A tyrosine partway along a β-strand marked the binding site on the bacterial small ribosomal subunit protein bS6. The strand mixed hydrophobic side chains with arginines, and a helix and a loop lay close by. All structures and binding outcomes described here were computed, and none was measured.

Target sequence: MNKYELTVILEGKATAAKKKSVLETLEKSIKLLEGKIEKTEDWGVKELFHEIRKVKEGLYLHMPFELLAKSIKPLEIKLKAEENILRYLIVRTEAQK

Starting nanobody: EVQLVESGGGLVQPGGSLTLSCAASGFTVSERLSAWYRQAPGKKRELVAGISTDGSTYYMDSVKGRFTISRDNAKNSVYLQMNSLRAEDTAVYYCATTLDPVYSSGFFPDVLGLWGQGTLVTVSS

Computed backbone of the complex, before any changes:
């Protein structure tokens, strides 16, 4: 199990329902891959560094989680399939204590 | 210290070929997202090609079939093979990588925290 941080960006005008739906999908995906979510953080709406799909603002969601390294590629496939995610970033934070 | 050094730019005729090299030092390039960007005079910097940690590649539409990005882990280097060059390919080409081992939906400038100095490619008859 490695420790990671996931940041996803939704459109800045994403509704609370859309946000909840995306978060539930991410939680289910990580759990299906035998991962563990530490917490979910809403970092709010921020201006995008680059315009994505003609959207200039994004809602940033952040999720520290644990996952087997082999499961990162399946997780990426699920993230890329989610139409409401404009952008994602996964950073490995620590390999071992 | 961490560093990227580009080389291989120069003057070439339309239809010609060049190979750009990007040598990394101070870190392992295979553990990073890597990309080539270019900037023509008076234009904004644009993504040309990218290569992910698993070797998956991306190309902008105008270079598909003509350019190939690759990585040589033994030489800790990233390459851009440019074939069938056109005048519109004239630009300063930049190599860029992520500062940390990451997985991302794309090769965005704010994720690519380390950049080389650039190498000029001029395509002219």
């Amino acid at each position: 199990m490695n420790k990671y941080e996931l940041t996803v960006i939704l459109e800045g005008k994403a509704t609370a329902a859309k946000k909840k739906s995306v978060l539930e999908t991410l939680e289910k995906s990580i759990k299906l891959l035998e991962g563990k979510i530490e917490k979910t953080e809403d970092w709010g709406v921020k201006e995008l560094f680059h315009e994505i799909r003609k959207v200039k603002e994004g809602l940033y969601l952040h999720m520290p989680f644990e996952l087997l390294a082999k499961s990162i590629k399946p997780l990426e496939i699920k993230l890329k399939a989610e139409e409401n995610i404009l952008r994602y970033l996964i950073v490995r934070t620590e390999a071992q204590k | 210290e961490v560093q990227l050094v580009e080389s291989g730019g120069g003057l070439v005729q339309p239809g010609g070929s060049l190979t750009l090299s990007c040598a990394a030092s101070g870190f392992t390039v295979s553990e990073r997202l890597s990309a080539w960007y270019r900037q023509a005079p008076g234009k904004k910097r644009e993504l040309v090609a990218g290569i992910s940690t698993d070797g998956s590649t991306y190309y902008m539409d105008s270079v598909k079939g003509r350019f190939t990005i690759s990585r040589d882990n033994a030489k800790n280097s990233v390459y851009l093979q440019m074939n069938s060059l056109r005048a519109e390919d004239t630009a300063v080409y930049y190599c860029a990588t992520t500062l940390d081992p990451v997985y991302s939906s794309g090769f965005f400038p704010d994720v690519l925290g380390l950049w080389g100095q650039g190498t000029l490619v001029t395509v002219s008859s």

Numbering ran sequentially along each chain rather than by an antibody scheme. The nanobody's CDR3 lay against the target strand L86–R92, which held that tyrosine, Y88. It also reached the target's helical I72 and E76 and its loop residues F49 and H50. Each variant was made from the template, the best design so far, and compared with it. The starting nanobody was the initial template.

Variant 1 combined S105→F and F108→L in CDR3. S105 had hydrogen-bonded to the backbone of target Y88 through both its backbone and its hydroxyl, and both old residues had touched target R87. The result was a large predicted loss. No reliable binding mode emerged, possibly because the hydroxyl and the ring at 108 were both gone.

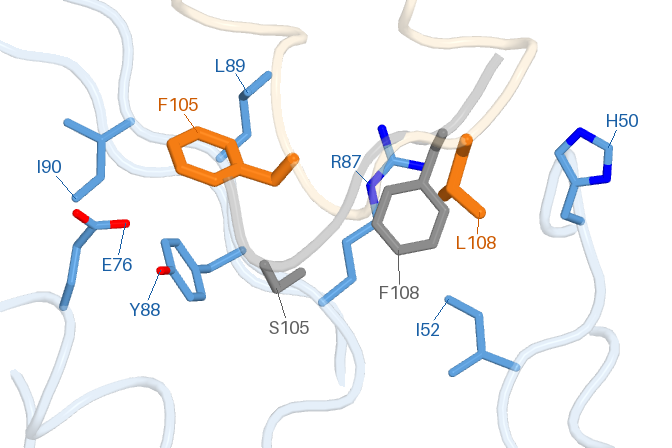
S105→F and F108→L are overlaid on the template's pose near target R87 and Y88, with old side chains gray, new ones orange and target residues blue. The close-ups each come from a single predicted structure, whose polar contacts are dashed; the text counts only contacts that most of the models share.

In variant 2, D54→W replaced a CDR2 aspartate that formed a salt bridge with target K73, and S105→Y replaced the serine bonded to target Y88. Predicted binding was far weaker, and the nanobody's placement became uncertain. Tryptophan could not supply the charge, and a tyrosine hydroxyl probably sat too far out to stand in for serine's.

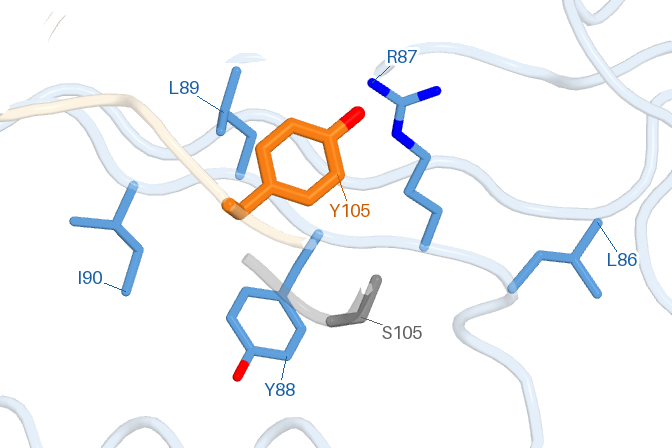
S105→Y is overlaid on the template's pose beside target L86–I90.

Variant 3 carried D100→A and Y103→D. D100 had no steady partner, whereas Y103 rested against target I72, E76 and I90 and shared a backbone hydrogen bond with I90. The pair was predicted to diminish binding greatly, leaving no dependable model of the complex. Aspartate at 103 plausibly gave up nonpolar packing while bringing a negative charge near E76.

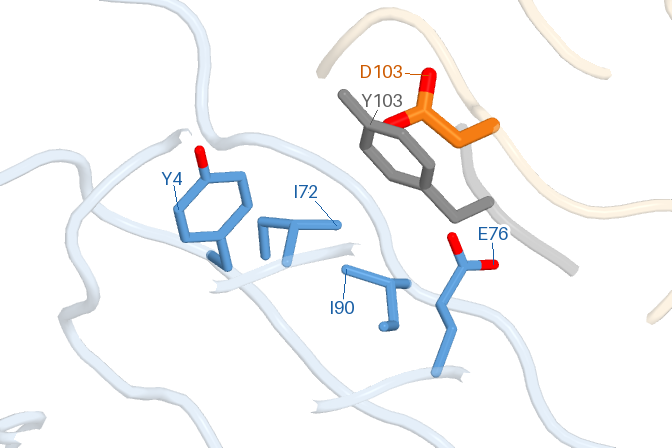
Y103→D is shown with target Y4, I72, E76 and I90.

S104→H and D110→N made up variant 4. S104 had hydrogen-bonded to the backbone of target Y88, while D110 had touched target F49 and formed a salt bridge with R87. A large predicted loss followed. New contacts could not be assigned, though neutralizing the aspartate or enlarging the serine could each have contributed.

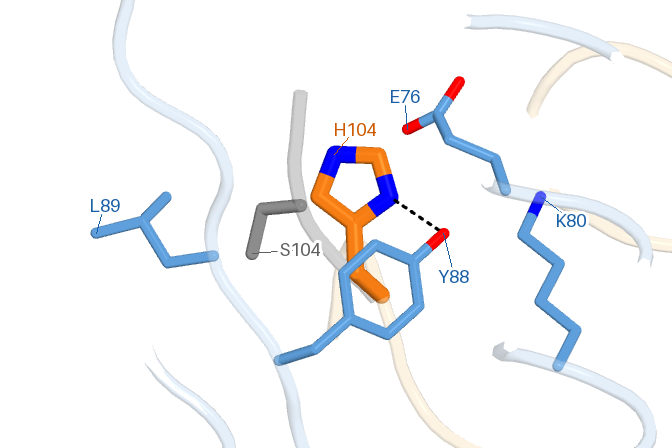
S104→H is shown with target E76, K80, Y88 and L89.

Variant 5 altered two neighbours through Y103→L and S104→I, replacing the ring between the target's helix and strand and the hydroxyl bonded to its Y88. Predicted binding fell sharply, with no well-defined arrangement of the two chains. Hydrophobic character alone apparently did not substitute for these groups.

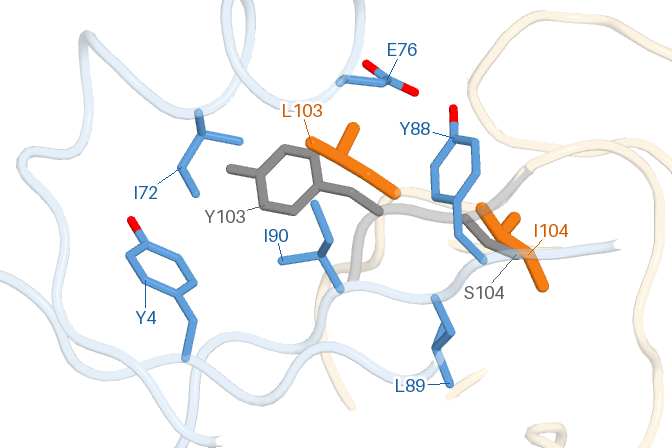
Y103→L and S104→I appear among target I72, E76, Y88 and I90.

Variant 6 paired S104→W, at the serine bonded to target Y88, with P109→Q, at a proline lying against target F49 and H50. This gave a large predicted loss and an unresolved interface. The indole may have crowded the strand, and a flexible, polar glutamine may have suited the aromatic loop less well than proline.

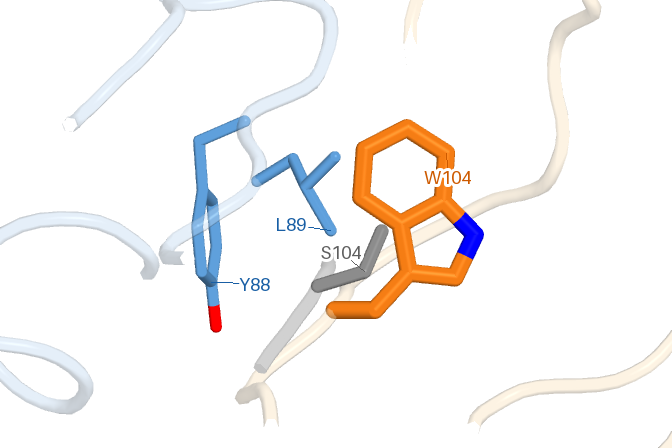
S104→W is shown beside target Y88 and L89.

Y103→I and D110→E came together in variant 7. The tyrosine had contacted target I72, E76 and I90, and the aspartate F49 and R87. Binding was predicted to be much weaker, and the nanobody could not be placed reliably. Keeping the charge at 110 was thus not enough, perhaps because glutamate was too long or because the ring at 103 was missed.

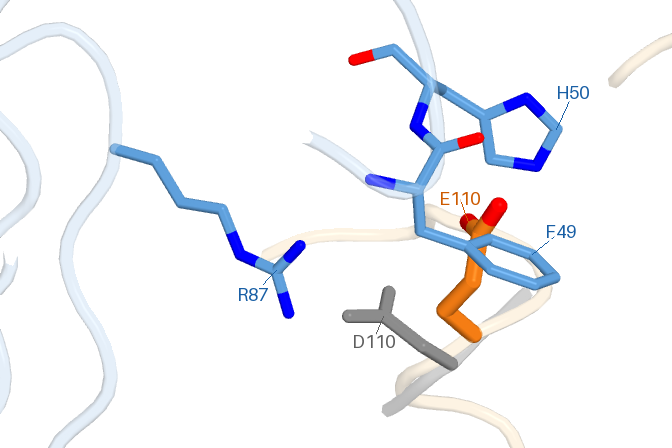
D110→E is overlaid on the template's pose near target F49, H50 and R87.

Variant 8 introduced S105→V and P109→Y, where the template met target R87 and Y88 and the F49–H50 loop, respectively. The predicted loss was large, with no trustworthy contacts to examine. Valine lacked a hydroxyl to offer Y88, and removing proline may have loosened the shape of CDR3.

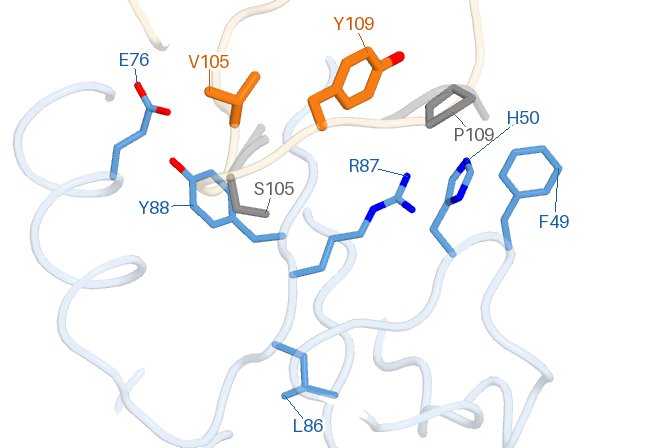
S105→V and P109→Y are overlaid on the template's pose near target F49, H50, R87 and Y88.

Variant 9 changed the same strand-bound serine and loop-facing proline through S105→G and P109→L. These changes were predicted to diminish binding severely, and the docking was uncertain. Glycine could hardly have crowded the target, so the missing hydroxyl, added flexibility or the leucine seemed likelier causes.

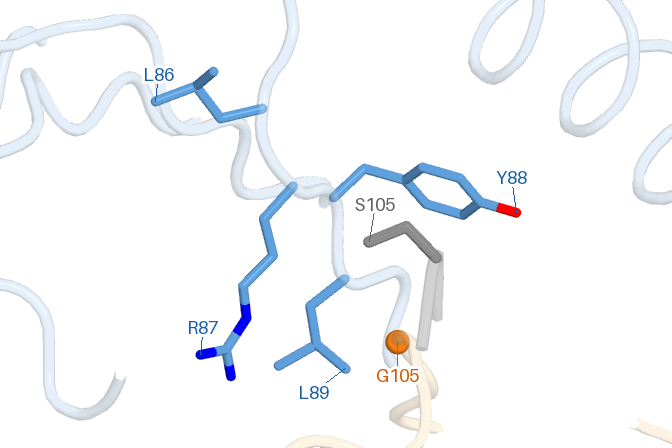
S105→G is overlaid on the template's pose beside target L86–L89.

In variant 10, S104→F replaced the hydroxyl directed at target Y88, and P109→I replaced the ring against target F49 and H50. Predicted binding was far weaker, without a settled binding mode. As in variant 6, bulk at 104 and removal of the proline were both plausible causes and could not be separated.

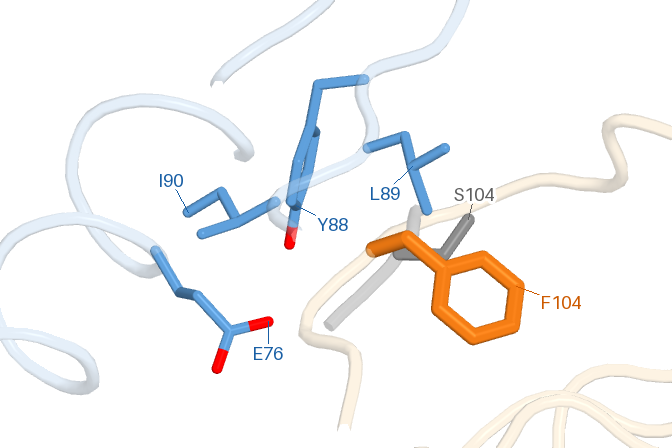
S104→F is shown with target E76, Y88, L89 and I90.

Variant 11 carried P101→I and F108→Y. P101 had only grazed target I90, V91 and R92, and F108 had leaned on R87. The outcome was a predicted gain, and this variant became the template.

I101 lay against target R92 and formed a backbone hydrogen bond with it. Proline has no amide hydrogen and restricts the backbone, so replacing it plausibly let CDR3 pair further along the strand. Y108 touched target Y88 and L89 and hydrogen-bonded to the Y88 backbone. Binder D100 also met target V91, and binder S104 traded its Y88 bond for contact with L89. The salt bridge from binder D54 to K73 and the contact from binder S105 to R87 disappeared.

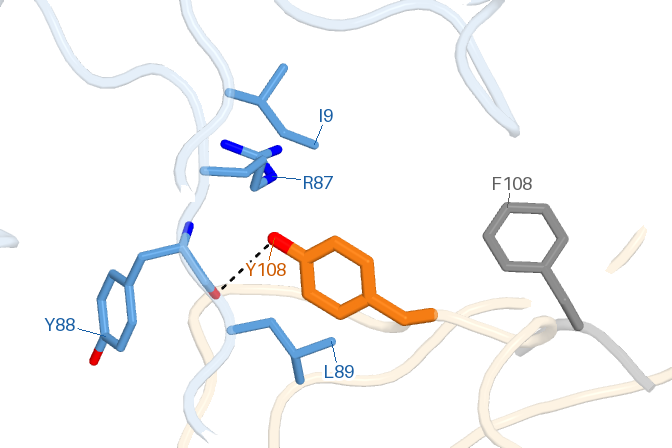
F108→Y is shown near target I9, R87, Y88 and L89, with the old binder overlaid on the new pose.

Variant 12 applied D100→N and Y108→F. D100 had touched target V91, and Y108 had contacted Y88 and L89, with a hydrogen bond to the former. The pair was predicted to boost binding, and both changes were carried forward alongside I101.

N100 kept the V91 contact and added a hydrogen bond to the backbone of target R92, probably because an amide can donate where a carboxylate cannot. The restored F108 nestled among target I9, R87, Y88 and L89, more broadly than at the start, suggesting that the tyrosine hydroxyl was dispensable. In CDR2, Y58 gained contact with target H50.

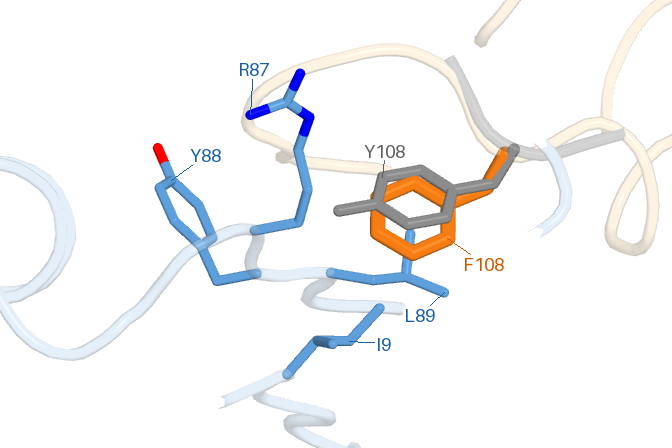
Y108→F is shown among target I9, R87, Y88 and L89.

Variant 13 combined N100→Y and P109→L. N100 had engaged target V91 and the R92 backbone, and P109 had rested on F49. A large predicted loss resulted. Y100 and L109 still touched V91 and F49, but the bond from 100 to R92 vanished, as did binder Y58's contact with H50. New packing of binder V102 on target L89 and V91 apparently could not offset these losses or the missing proline.

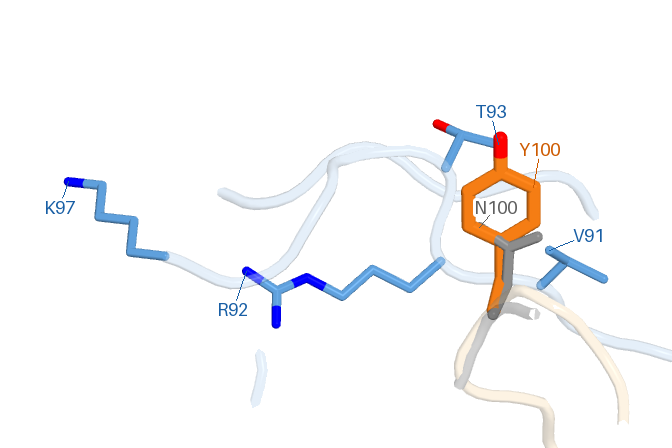
N100→Y is shown with target V91, R92, T93 and K97.

Y58→R and Y103→L defined variant 14. Y58 had lain against target F49 and H50, and Y103 against I72, E76 and I90. Predicted binding was much weaker. R58 retained only F49, while L103 kept I72 and I90 and reached target Y4 but lost E76. The nanobody shifted and, despite some new packing on the strand, binder S105 lost both hydrogen bonds to Y88. One or both tyrosines may therefore have helped hold CDR3 in alignment.

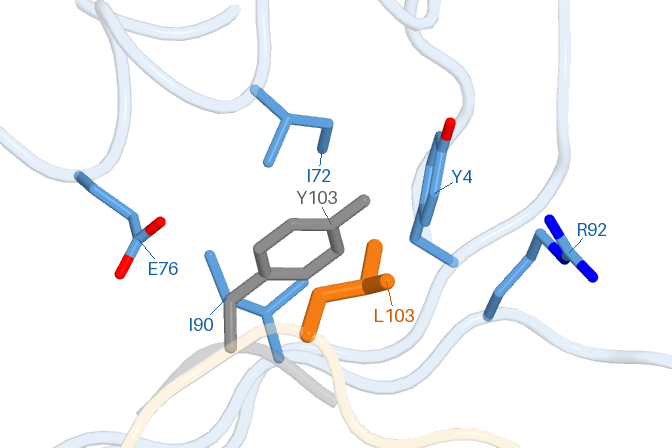
Y103→L is shown with target Y4, I72, E76, I90 and R92.

Variant 15 joined Y103→I, at the ring spanning target I72, E76 and I90, with S105→K, at the serine bonded to target Y88. It gave a predicted loss, though a less severe one. Both backbone hydrogen bonds survived, but I103 packed only against E76, and K105 lacked the side-chain bond to Y88. The intact strand pairing, with added contacts from binder V102 and V111 to target L89, may have limited the damage.

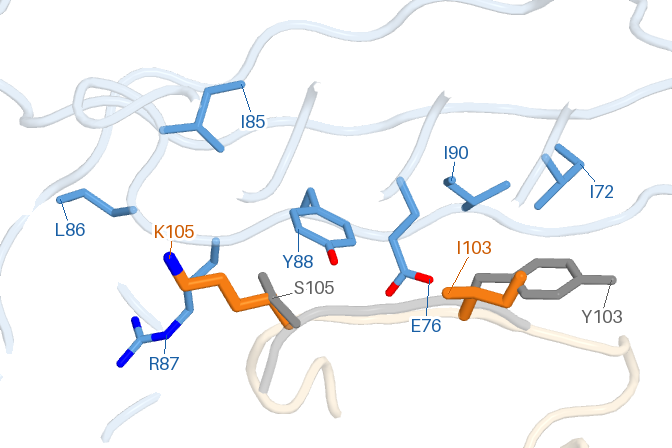
Y103→I and S105→K appear with target I72, E76, Y88 and I90.

Variant 16 carried Y58→Q and I101→W, replacing the ring on target F49 and H50 and the isoleucine on R92. The changes were predicted to diminish binding greatly. Q58 touched and hydrogen-bonded to H50 but left F49. W101 preserved both kinds of contact with R92, while V91 passed from binder N100 to V102. Lost aromatic packing on F49 was a possible cause, though the contacts did not clearly explain so large a drop.

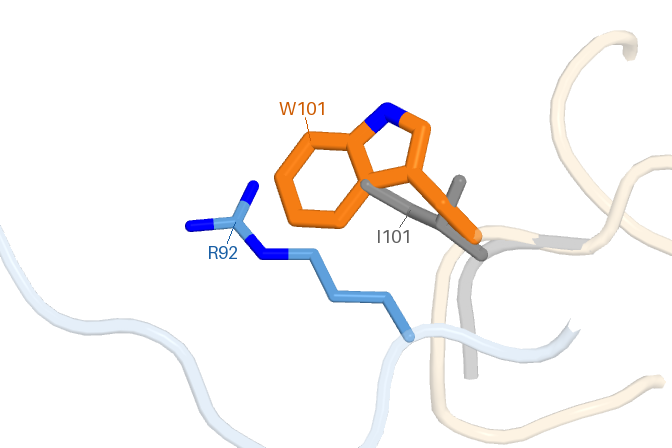
I101→W is shown beside target R92.

In variant 17 the changes were F108→I and V111→L. F108 had sat among target I9, R87, Y88 and L89, whereas V111 had only brushed L89. Predicted binding dropped steeply. Both new residues touched L89 alone, suggesting that isoleucine could not span the patch covered by the flat ring and that a longer side chain at 111 did not compensate.

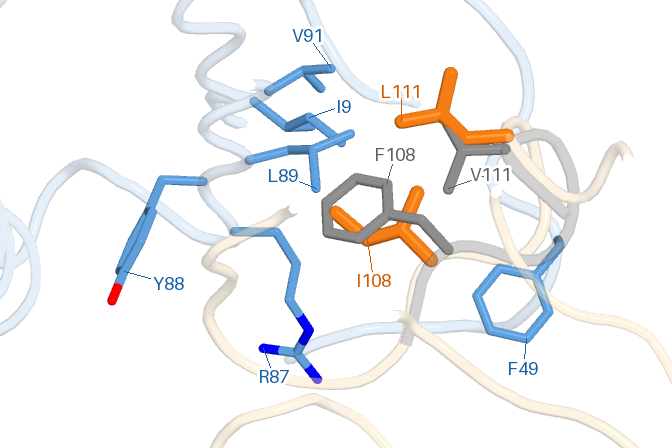
F108→I and V111→L appear with target I9, R87, Y88 and L89.

Variant 18 combined I101→Y and Y103→W. I101 had lain against target R92, and Y103 against I72, E76 and I90. Predicted binding was weaker. Y101 kept its backbone bond but no longer packed against R92, and binder N100 moved its packing from V91 to R92. W103 retained the tyrosine's contacts and added target Y4 and R92. The cost may have arisen around 101, or the larger indole may have fitted less well despite its reach.

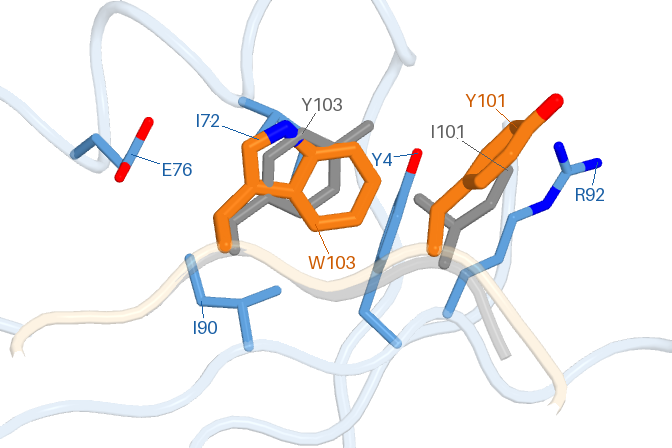
I101→Y and Y103→W appear with target Y4, I72, E76, I90 and R92.

The best design overall was variant 12, with a confidently modelled interface and far stronger predicted binding than the starting nanobody. Because position 108 had returned to phenylalanine, its only net changes were D100→N and P101→I.

Final sequence: EVQLVESGGGLVQPGGSLTLSCAASGFTVSERLSAWYRQAPGKKRELVAGISTDGSTYYMDSVKGRFTISRDNAKNSVYLQMNSLRAEDTAVYYCATTLNIVYSSGFFPDVLGLWGQGTLVTVSS

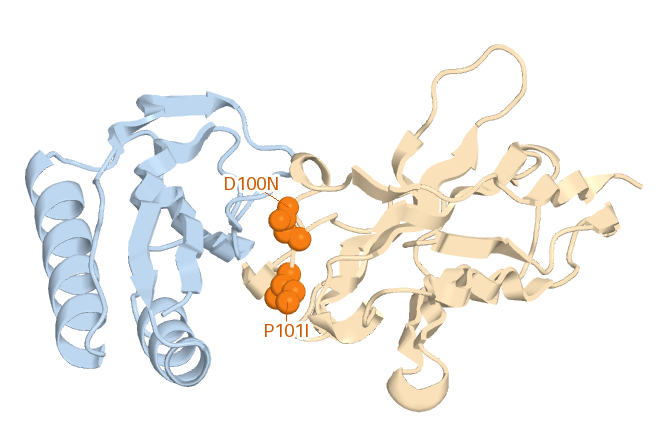
The final complex is shown with the target pale blue, the binder pale orange and the side chains that differ from the start as orange spheres.

The predictions favored a CDR3 that paired with the bS6 strand, with backbone hydrogen bonds from binder 101, 103 and 105 to target R92, I90 and Y88. Isoleucine in place of proline at 101 extended this pairing, and compact polar side chains, N100 and S105, added bonds to the target backbone at either end. Aromatic residues of the binder covered the surrounding surface: Y103 between helix and strand, F108 over I9 and R87–L89, and Y58 on the F49–H50 loop, where P109 and framework L47 also met F49.

Since every variant carried two changes, preferences at single positions remained inferences. With that caution, the predictions favored keeping serine at 104 and 105 and proline at 109. They disfavored large aromatics at 100, 101, 104 and 105, and non-aromatic replacements at 58, 103 and 108.